Student: The target is an Arc family DNA-binding protein from the Klebsiella/Raoultella group.

Its sequence: MKGASSIAPLGVRIPDELKEKIQAQAKENGRSMNAEILYILDSSLSESPAQETGKLHEQIHHLSKILEMKEQVIGLQKETIQHMDKTIASLEETVSILKDRLDSYSKLYNKPL

The starting minibinder, 69 residues long: NNDAILTDEQNIREAKEQIRHNRRFLRFLRAGGFAGNPENTRKAIATVEGQIEFPEQMIAYSEEAIAAQ

The predicted pose of the binder on its target:
Amino acid sequence: MKGASSIAPLGVRIPDELKEKIQAQAKENGRSMNAEILYILDSSLSESPAQETGKLHEQIHHLSKILEMKEQVIGLQKETIQHMDKTIASLEETVSILKDRLDSYSKLYNKPL
Amino acid sequence: NNDAILTDEQNIREAKEQIRHNRRFLRFLRAGGFAGNPENTRKAIATVEGQIEFPEQMIAYSEEAIAAQ
């Protein structure tokens, strides 16, 4: 493989602050300074309609996963509401039983015996 | 981009609010819950625990997405 030394150099002045940012990124990515610059330029210049469509598919996938998680929570909220409804029904039954006891006691109290 | 980050931040904020509410409700359920209906209380505890756990997962997922921007 031909190395970078077989390609004519391009003279470009880069401010020290930007150069330091590129160096830090190159270190993080495990690439040389030259390779990192080439990667950045190639990535920036090669963005195509197909790559823009690919980015949209990634965004749709991201939003779909969030929607799925929110749907799971909604399902669990509905189950919690069902348990509350069952509890309300049980309490209403208990109140009905207690009312019947009070009615029976009232009838007993008001009768000779 | 800026709109995607704001959407993820809004989802995180809403999830944290849901977690806060559900932790309060879970303390109520565990302190006695639906008196006279312990099986129904147990089932409600399980569903409320999920209403904390899924939003916690969504927060982690959304925070990773923001950090990758």

Where is the site?

Tutor: Along a helical stretch of the target from H62 to L91, where hydrophobic and polar side chains intermingle. None of these binders has been made or tested, so structures and outcomes alike are predictions.

Student: The first trial is F54V, in the binder's second helix. The start has no reliable pose, so F54 has no contacts to describe. What would you expect this edit to do to binding?

Tutor: Probably strengthen it greatly. V54 rests against target M69 and V73. A compact hydrophobic side chain seems to fit where the aromatic ring may be too bulky. This variant becomes the running best.

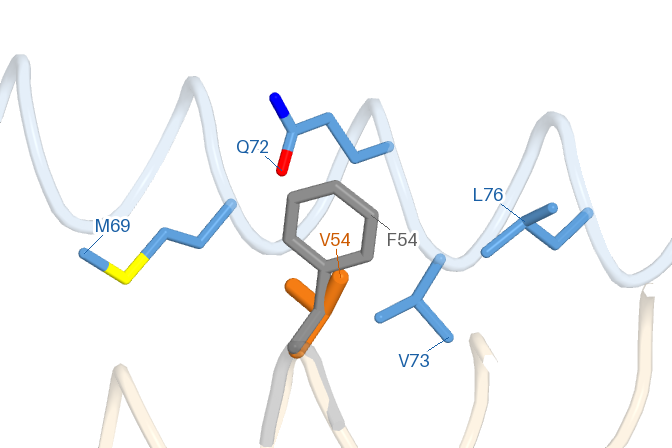
F54V near target M69, Q72, V73 and L76, with the old side chain gray, the new one orange and target residues blue. In every panel, a dashed line is a polar contact in that particular model; only those that persist from model to model count as bonds in the text.

Student: In the binder's first helix, N11 hydrogen-bonds to target K70. In the second, Q51 lies against target L76 and Q77 and hydrogen-bonds to T80 and the L76 backbone. Which way does binding move with N11P+Q51Y?

Tutor: Sharply downward, by prediction, leaving no dependable pose. Proline can disrupt a helix, and tyrosine may not reproduce glutamine's hydrogen bonds. Either edit could be responsible.

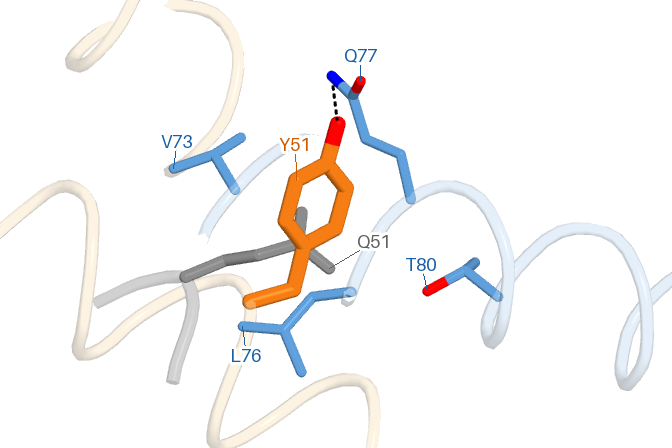
Q51Y with target V73, L76, Q77 and T80.

Student: Binder Q57, in the second helix, only grazes target M69. Does Q57K help or hurt?

Tutor: It is predicted to hurt badly, and the binder can no longer be placed with confidence. The edit adds a positive charge, but that faint contact doesn't explain so large a loss.

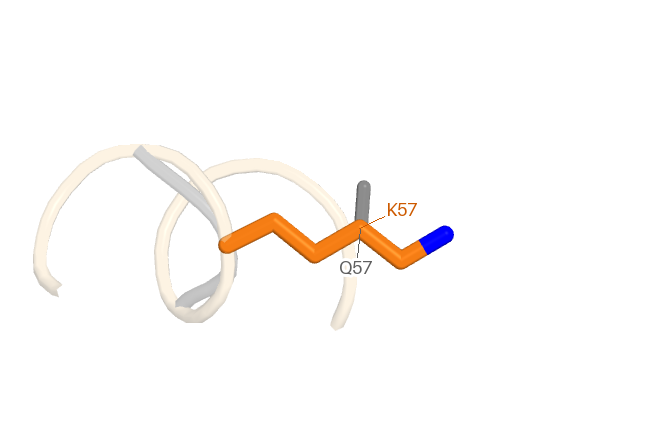
Q57K laid onto the earlier design's pose, with no target residue near enough to draw.

Student: Binder D8, in the first helix, sits against target H62 and hydrogen-bonds to it. Is D8N neutral for binding?

Tutor: No, it is computed to be detrimental. N8 keeps both interactions, but binder Y61 loses its hydrogen bond to H62, while binder T47 gains contact with target T80. The negative charge may help organize the groups around the histidine.

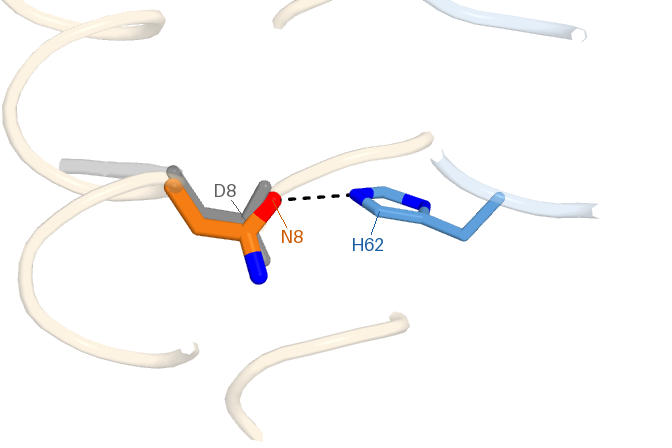
D8N beside target H62.

Student: Late in the binder's second helix, Y61 hydrogen-bonds to target H62 and lies across H62, K65, I66 and M69. Binder S62 brushes target H62 and I66. Does Y61T+S62Y favor or disfavor complex formation?

Tutor: The prediction strongly disfavors it, and no reliable pose remains. Removing the broad ring at 61 may cost packing, or adding one at 62 may crowd the interface. The running best still carries only F54V.

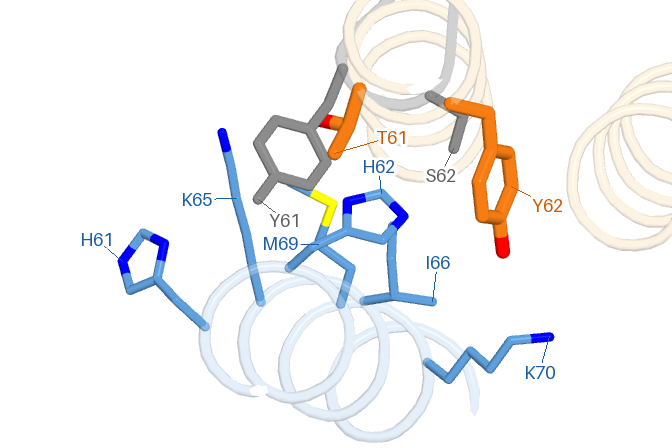
Y61T+S62Y with target H61, H62, K65, I66, M69 and K70.

Student: Binder N37, in a loop, has no lasting target contact, and A44, in the second helix, skims target T80 and H83. Is N37P+A44T going to bind worse?

Tutor: No, it is predicted to bind better, and both edits join the running best. P37 meets target S90, while T44 lightly touches target T80, H83 and M84. Binder N40 now leans on target H83 and hydrogen-bonds to its backbone and to T87. Proline may steady the loop, though neither edit can be credited alone.

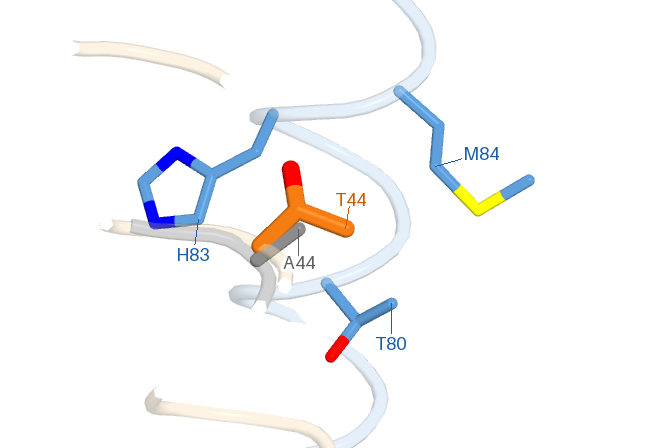
A44T with target T80, H83 and M84.

Student: Binder V54 rests on target M69 and V73. What would you expect from V54Q?

Tutor: Probably weaker binding. Q54 only grazes target Q72, V73 and L76, and packing is lost between binder N40 and target H83, and between binder T47 and target E79. A flexible polar side chain seems a poor match for this hydrophobic patch, so valine stays.

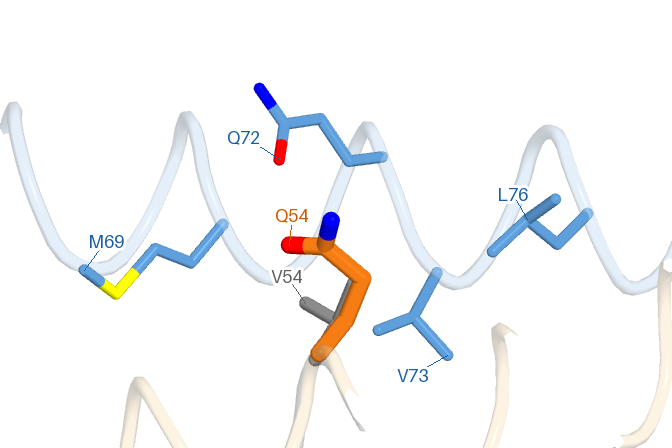
V54Q with target M69, Q72, V73 and L76.

Student: Early in the binder's second helix, N40 touches target H83 and hydrogen-bonds to its backbone and to T87. In which direction does N40I shift binding?

Tutor: No clear shift is predicted. I40 lies against target H83 and K86, while binder T47 loses its packing with target T80. The new nonpolar contact may offset the lost hydrogen bonds. The running best keeps N40.

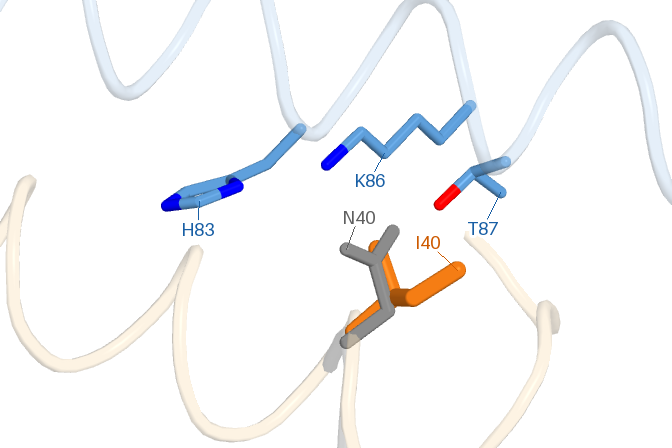
N40I with target H83, K86 and T87.

Student: Binder A35, in the loop, brushes target T87 and L91, and binder Q57 brushes target M69. Does A35Q+Q57L help or hurt?

Tutor: Neither, by prediction, so the pair is not kept. Both new side chains make the same faint contacts, which suggests they sit at the rim. Position 57 appears to accept leucine here, unlike lysine earlier.

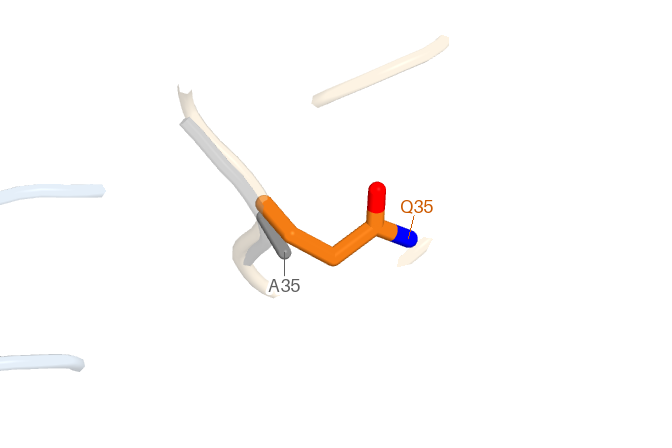
A35Q, with no target residue near enough to draw.

Student: Binder K43, in the second helix, lies against target H83. Is K43R a neutral change?

Tutor: Yes, roughly neutral as modelled, and lysine stays. R43 keeps that contact, with its positive charge near the similarly charged target K86. Either long side chain can apparently cover the histidine.

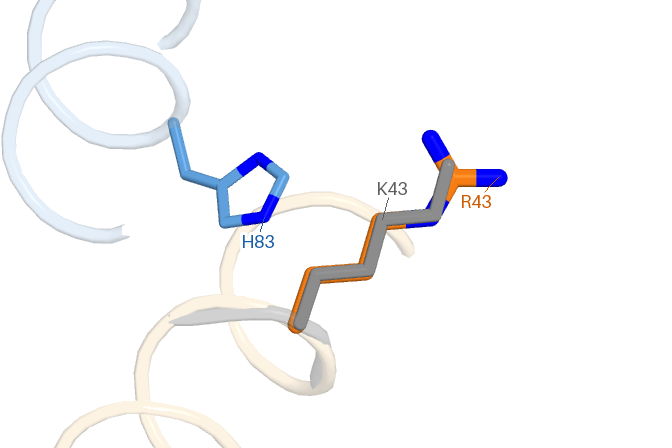
K43R beside target H83.

Student: In the binder's second helix, P55 contacts target V73 and S62 just reaches target I66. Is complex formation favored or disfavored by P55L+S62L?

Tutor: Favored, in the prediction, and both edits enter the running best. L55 keeps the V73 contact and L62 settles against I66. Binder Q18 gains a hydrogen bond to target Q77. However, binder T47 loses its packing with target L76, binder Q51 its bond to the L76 backbone, and binder M58 its contact with I66. Replacing proline may regularize the helix, and leucine suits the hydrophobic I66, but their contributions aren't separated.

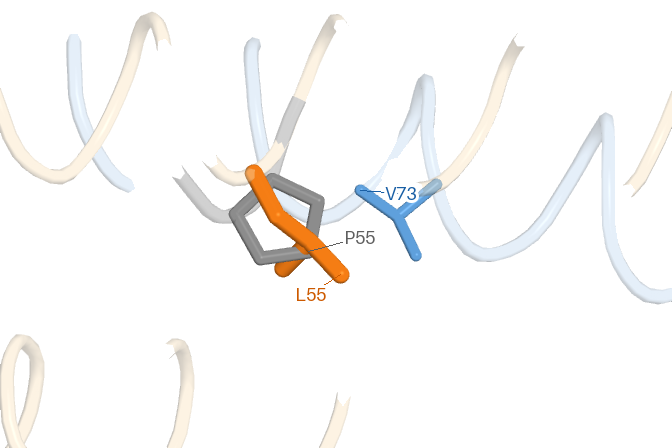
P55L beside target V73.

Student: Binder P37 touches target S90, while binder Q51 lies against target L76 and Q77 and hydrogen-bonds to T80. Will P37Q+Q51Y bind worse?

Tutor: Yes, far worse, as computed. Q37 contacts target T87 and L91 and hydrogen-bonds to S90. Y51 covers target V73, L76 and Q77 but lacks the T80 bond. Binder Q18 loses its bond to Q77, and binder F34 loses target M84 and I88. Both trials containing Q51Y fare very poorly, which casts suspicion on the tyrosine without isolating it.

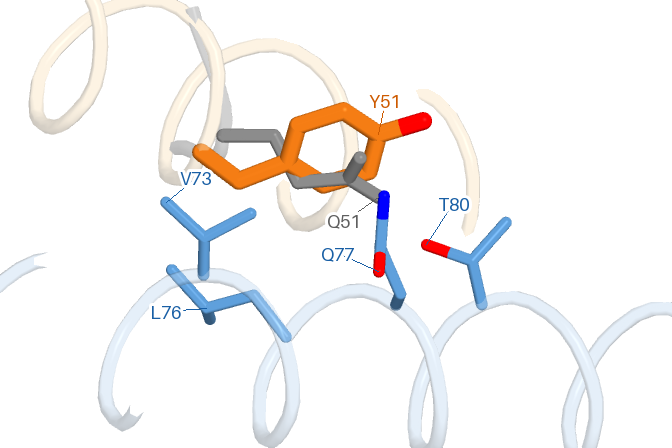
Q51Y among target V73, L76, Q77 and T80.

Student: Binder G50, in the second helix, scarcely reaches target L76. What should G50I do to binding, if anything?

Tutor: Probably weaken it. I50 does press against L76, but binder I5 loses target L63 and binder T47 loses target E79. The added bulk may nudge the helices apart, so filling one apparent gap can cost contacts elsewhere.

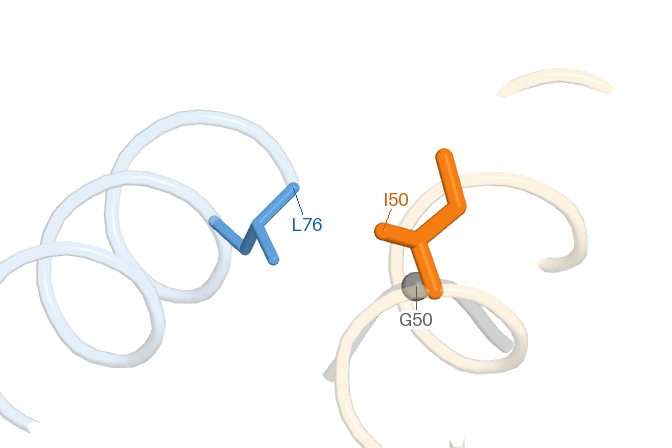
G50I beside target L76.

Student: Binder K43 touches target H83, and binder Y61 spans target H62, K65 and M69, hydrogen-bonding to H62. Which direction does binding take with K43R+Y61S?

Tutor: Downward, in the prediction. R43 still touches H83, while S61 offers only a hydrogen bond to K65. Since K43R alone is about neutral on an earlier running best, losing the tyrosine's broad surface is the likelier cause.

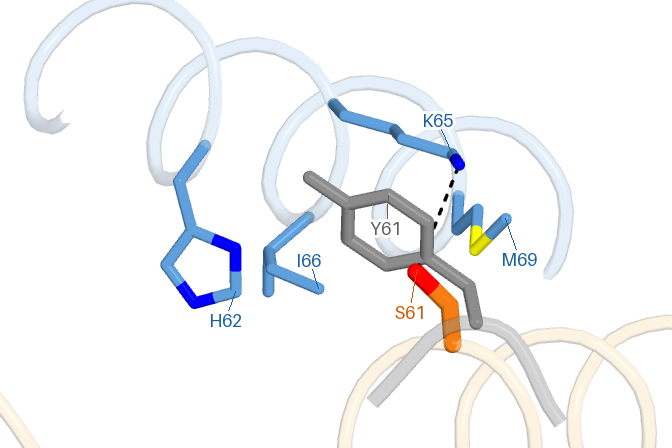
Y61S with target H62, K65, I66 and M69.

Student: In the binder's loop, F34 lies over target M84, T87 and I88. Binder T44 skims target T80, H83 and M84. Does F34N+T44V help or hurt?

Tutor: Neither, as modelled, and the running best stands. N34 only grazes target T87 and L91, V44 sits against target H83 and M84, and binder I5 loses target L63. Valine might compensate for the missing ring, or the ring might contribute little.

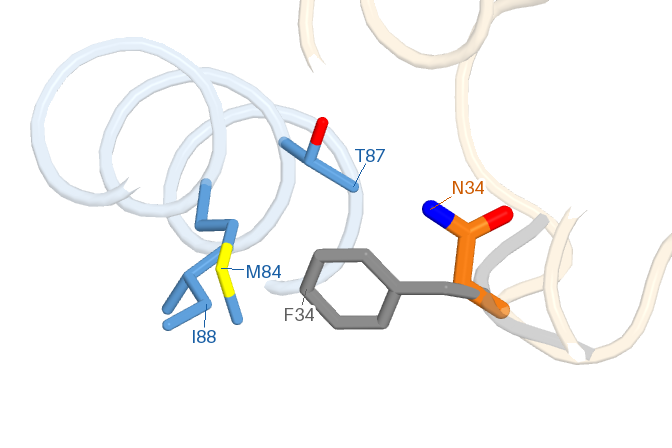
F34N with target M84, T87 and I88.

Student: In the binder's second helix, T47 contacts target E79 and T80, hydrogen-bonding to T80, and V54 contacts target M69, Q72 and V73. Is T47E+V54I neutral?

Tutor: No, it is predicted to be detrimental. I54 keeps the same partners. E47 touches target L76 and E79 and hydrogen-bonds to T80 and H83, but puts its negative charge near E79's. Binder Q51 loses its T80 bond, and binder I5 and F34 lose target L63 and I88, respectively. Repulsion is a plausible cause, though isoleucine's extra bulk may also matter.

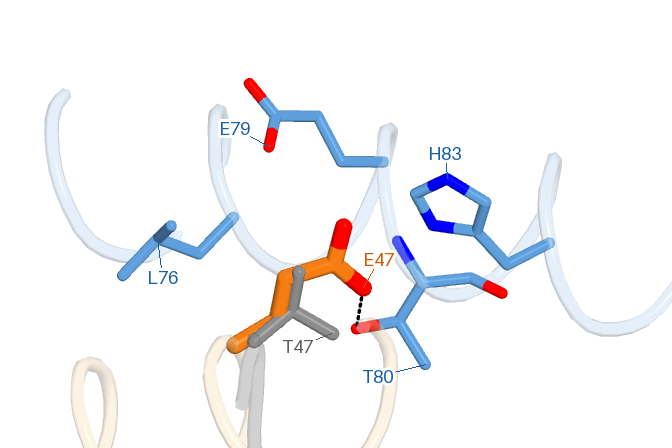
T47E with target L76, E79, T80 and H83.

Student: F34D replaces the binder's ring over target M84, T87 and I88. Is complex formation favored or disfavored?

Tutor: Neither, with little change predicted, so the edit is not kept. D34 retains only the T87 contact. This single edit suggests that the ring adds less than its contacts imply.

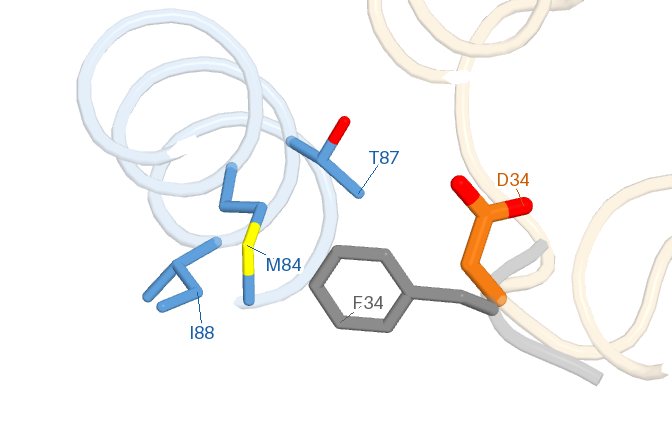
F34D with target M84, T87 and I88.

Student: Which design is best overall?

Tutor: The one carrying F54V+N37P+A44T+P55L+S62L. It is predicted to bind far better than the start, with a confidently modelled interface.

Its sequence: NNDAILTDEQNIREAKEQIRHNRRFLRFLRAGGFAGPPENTRKTIATVEGQIEVLEQMIAYLEEAIAAQ

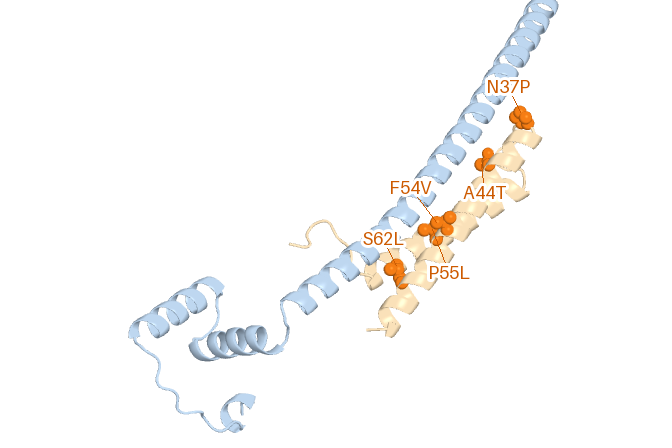
The whole final complex, with the target pale blue, the binder pale orange and side chains that differ from the start as orange spheres.

Student: What does this target want from a binder?

Tutor: The predictions favor a helix that lays hydrophobic side chains along target I66, M69 and V73. On the binder, that means a compact valine at 54, the best-supported choice, a broad tyrosine at 61, and leucines at 55 and 62, supported as a pair. P37 and T44 are likewise favored together.

They also favor polar partners: binder D8 for target H62, and the uncharged binder T47 and Q51 for target T80, though the evidence for those two comes from paired edits. Binder positions 34, 35, 40 and 43 appear more tolerant.

On the binder, the predictions argue against phenylalanine or glutamine at 54, isoleucine in place of the small G50, lysine at 57 and asparagine at 8. With less certainty, they also discourage shrinking Y61, tyrosine at 51 or 62, proline within the helices, and a negative charge beside target E79.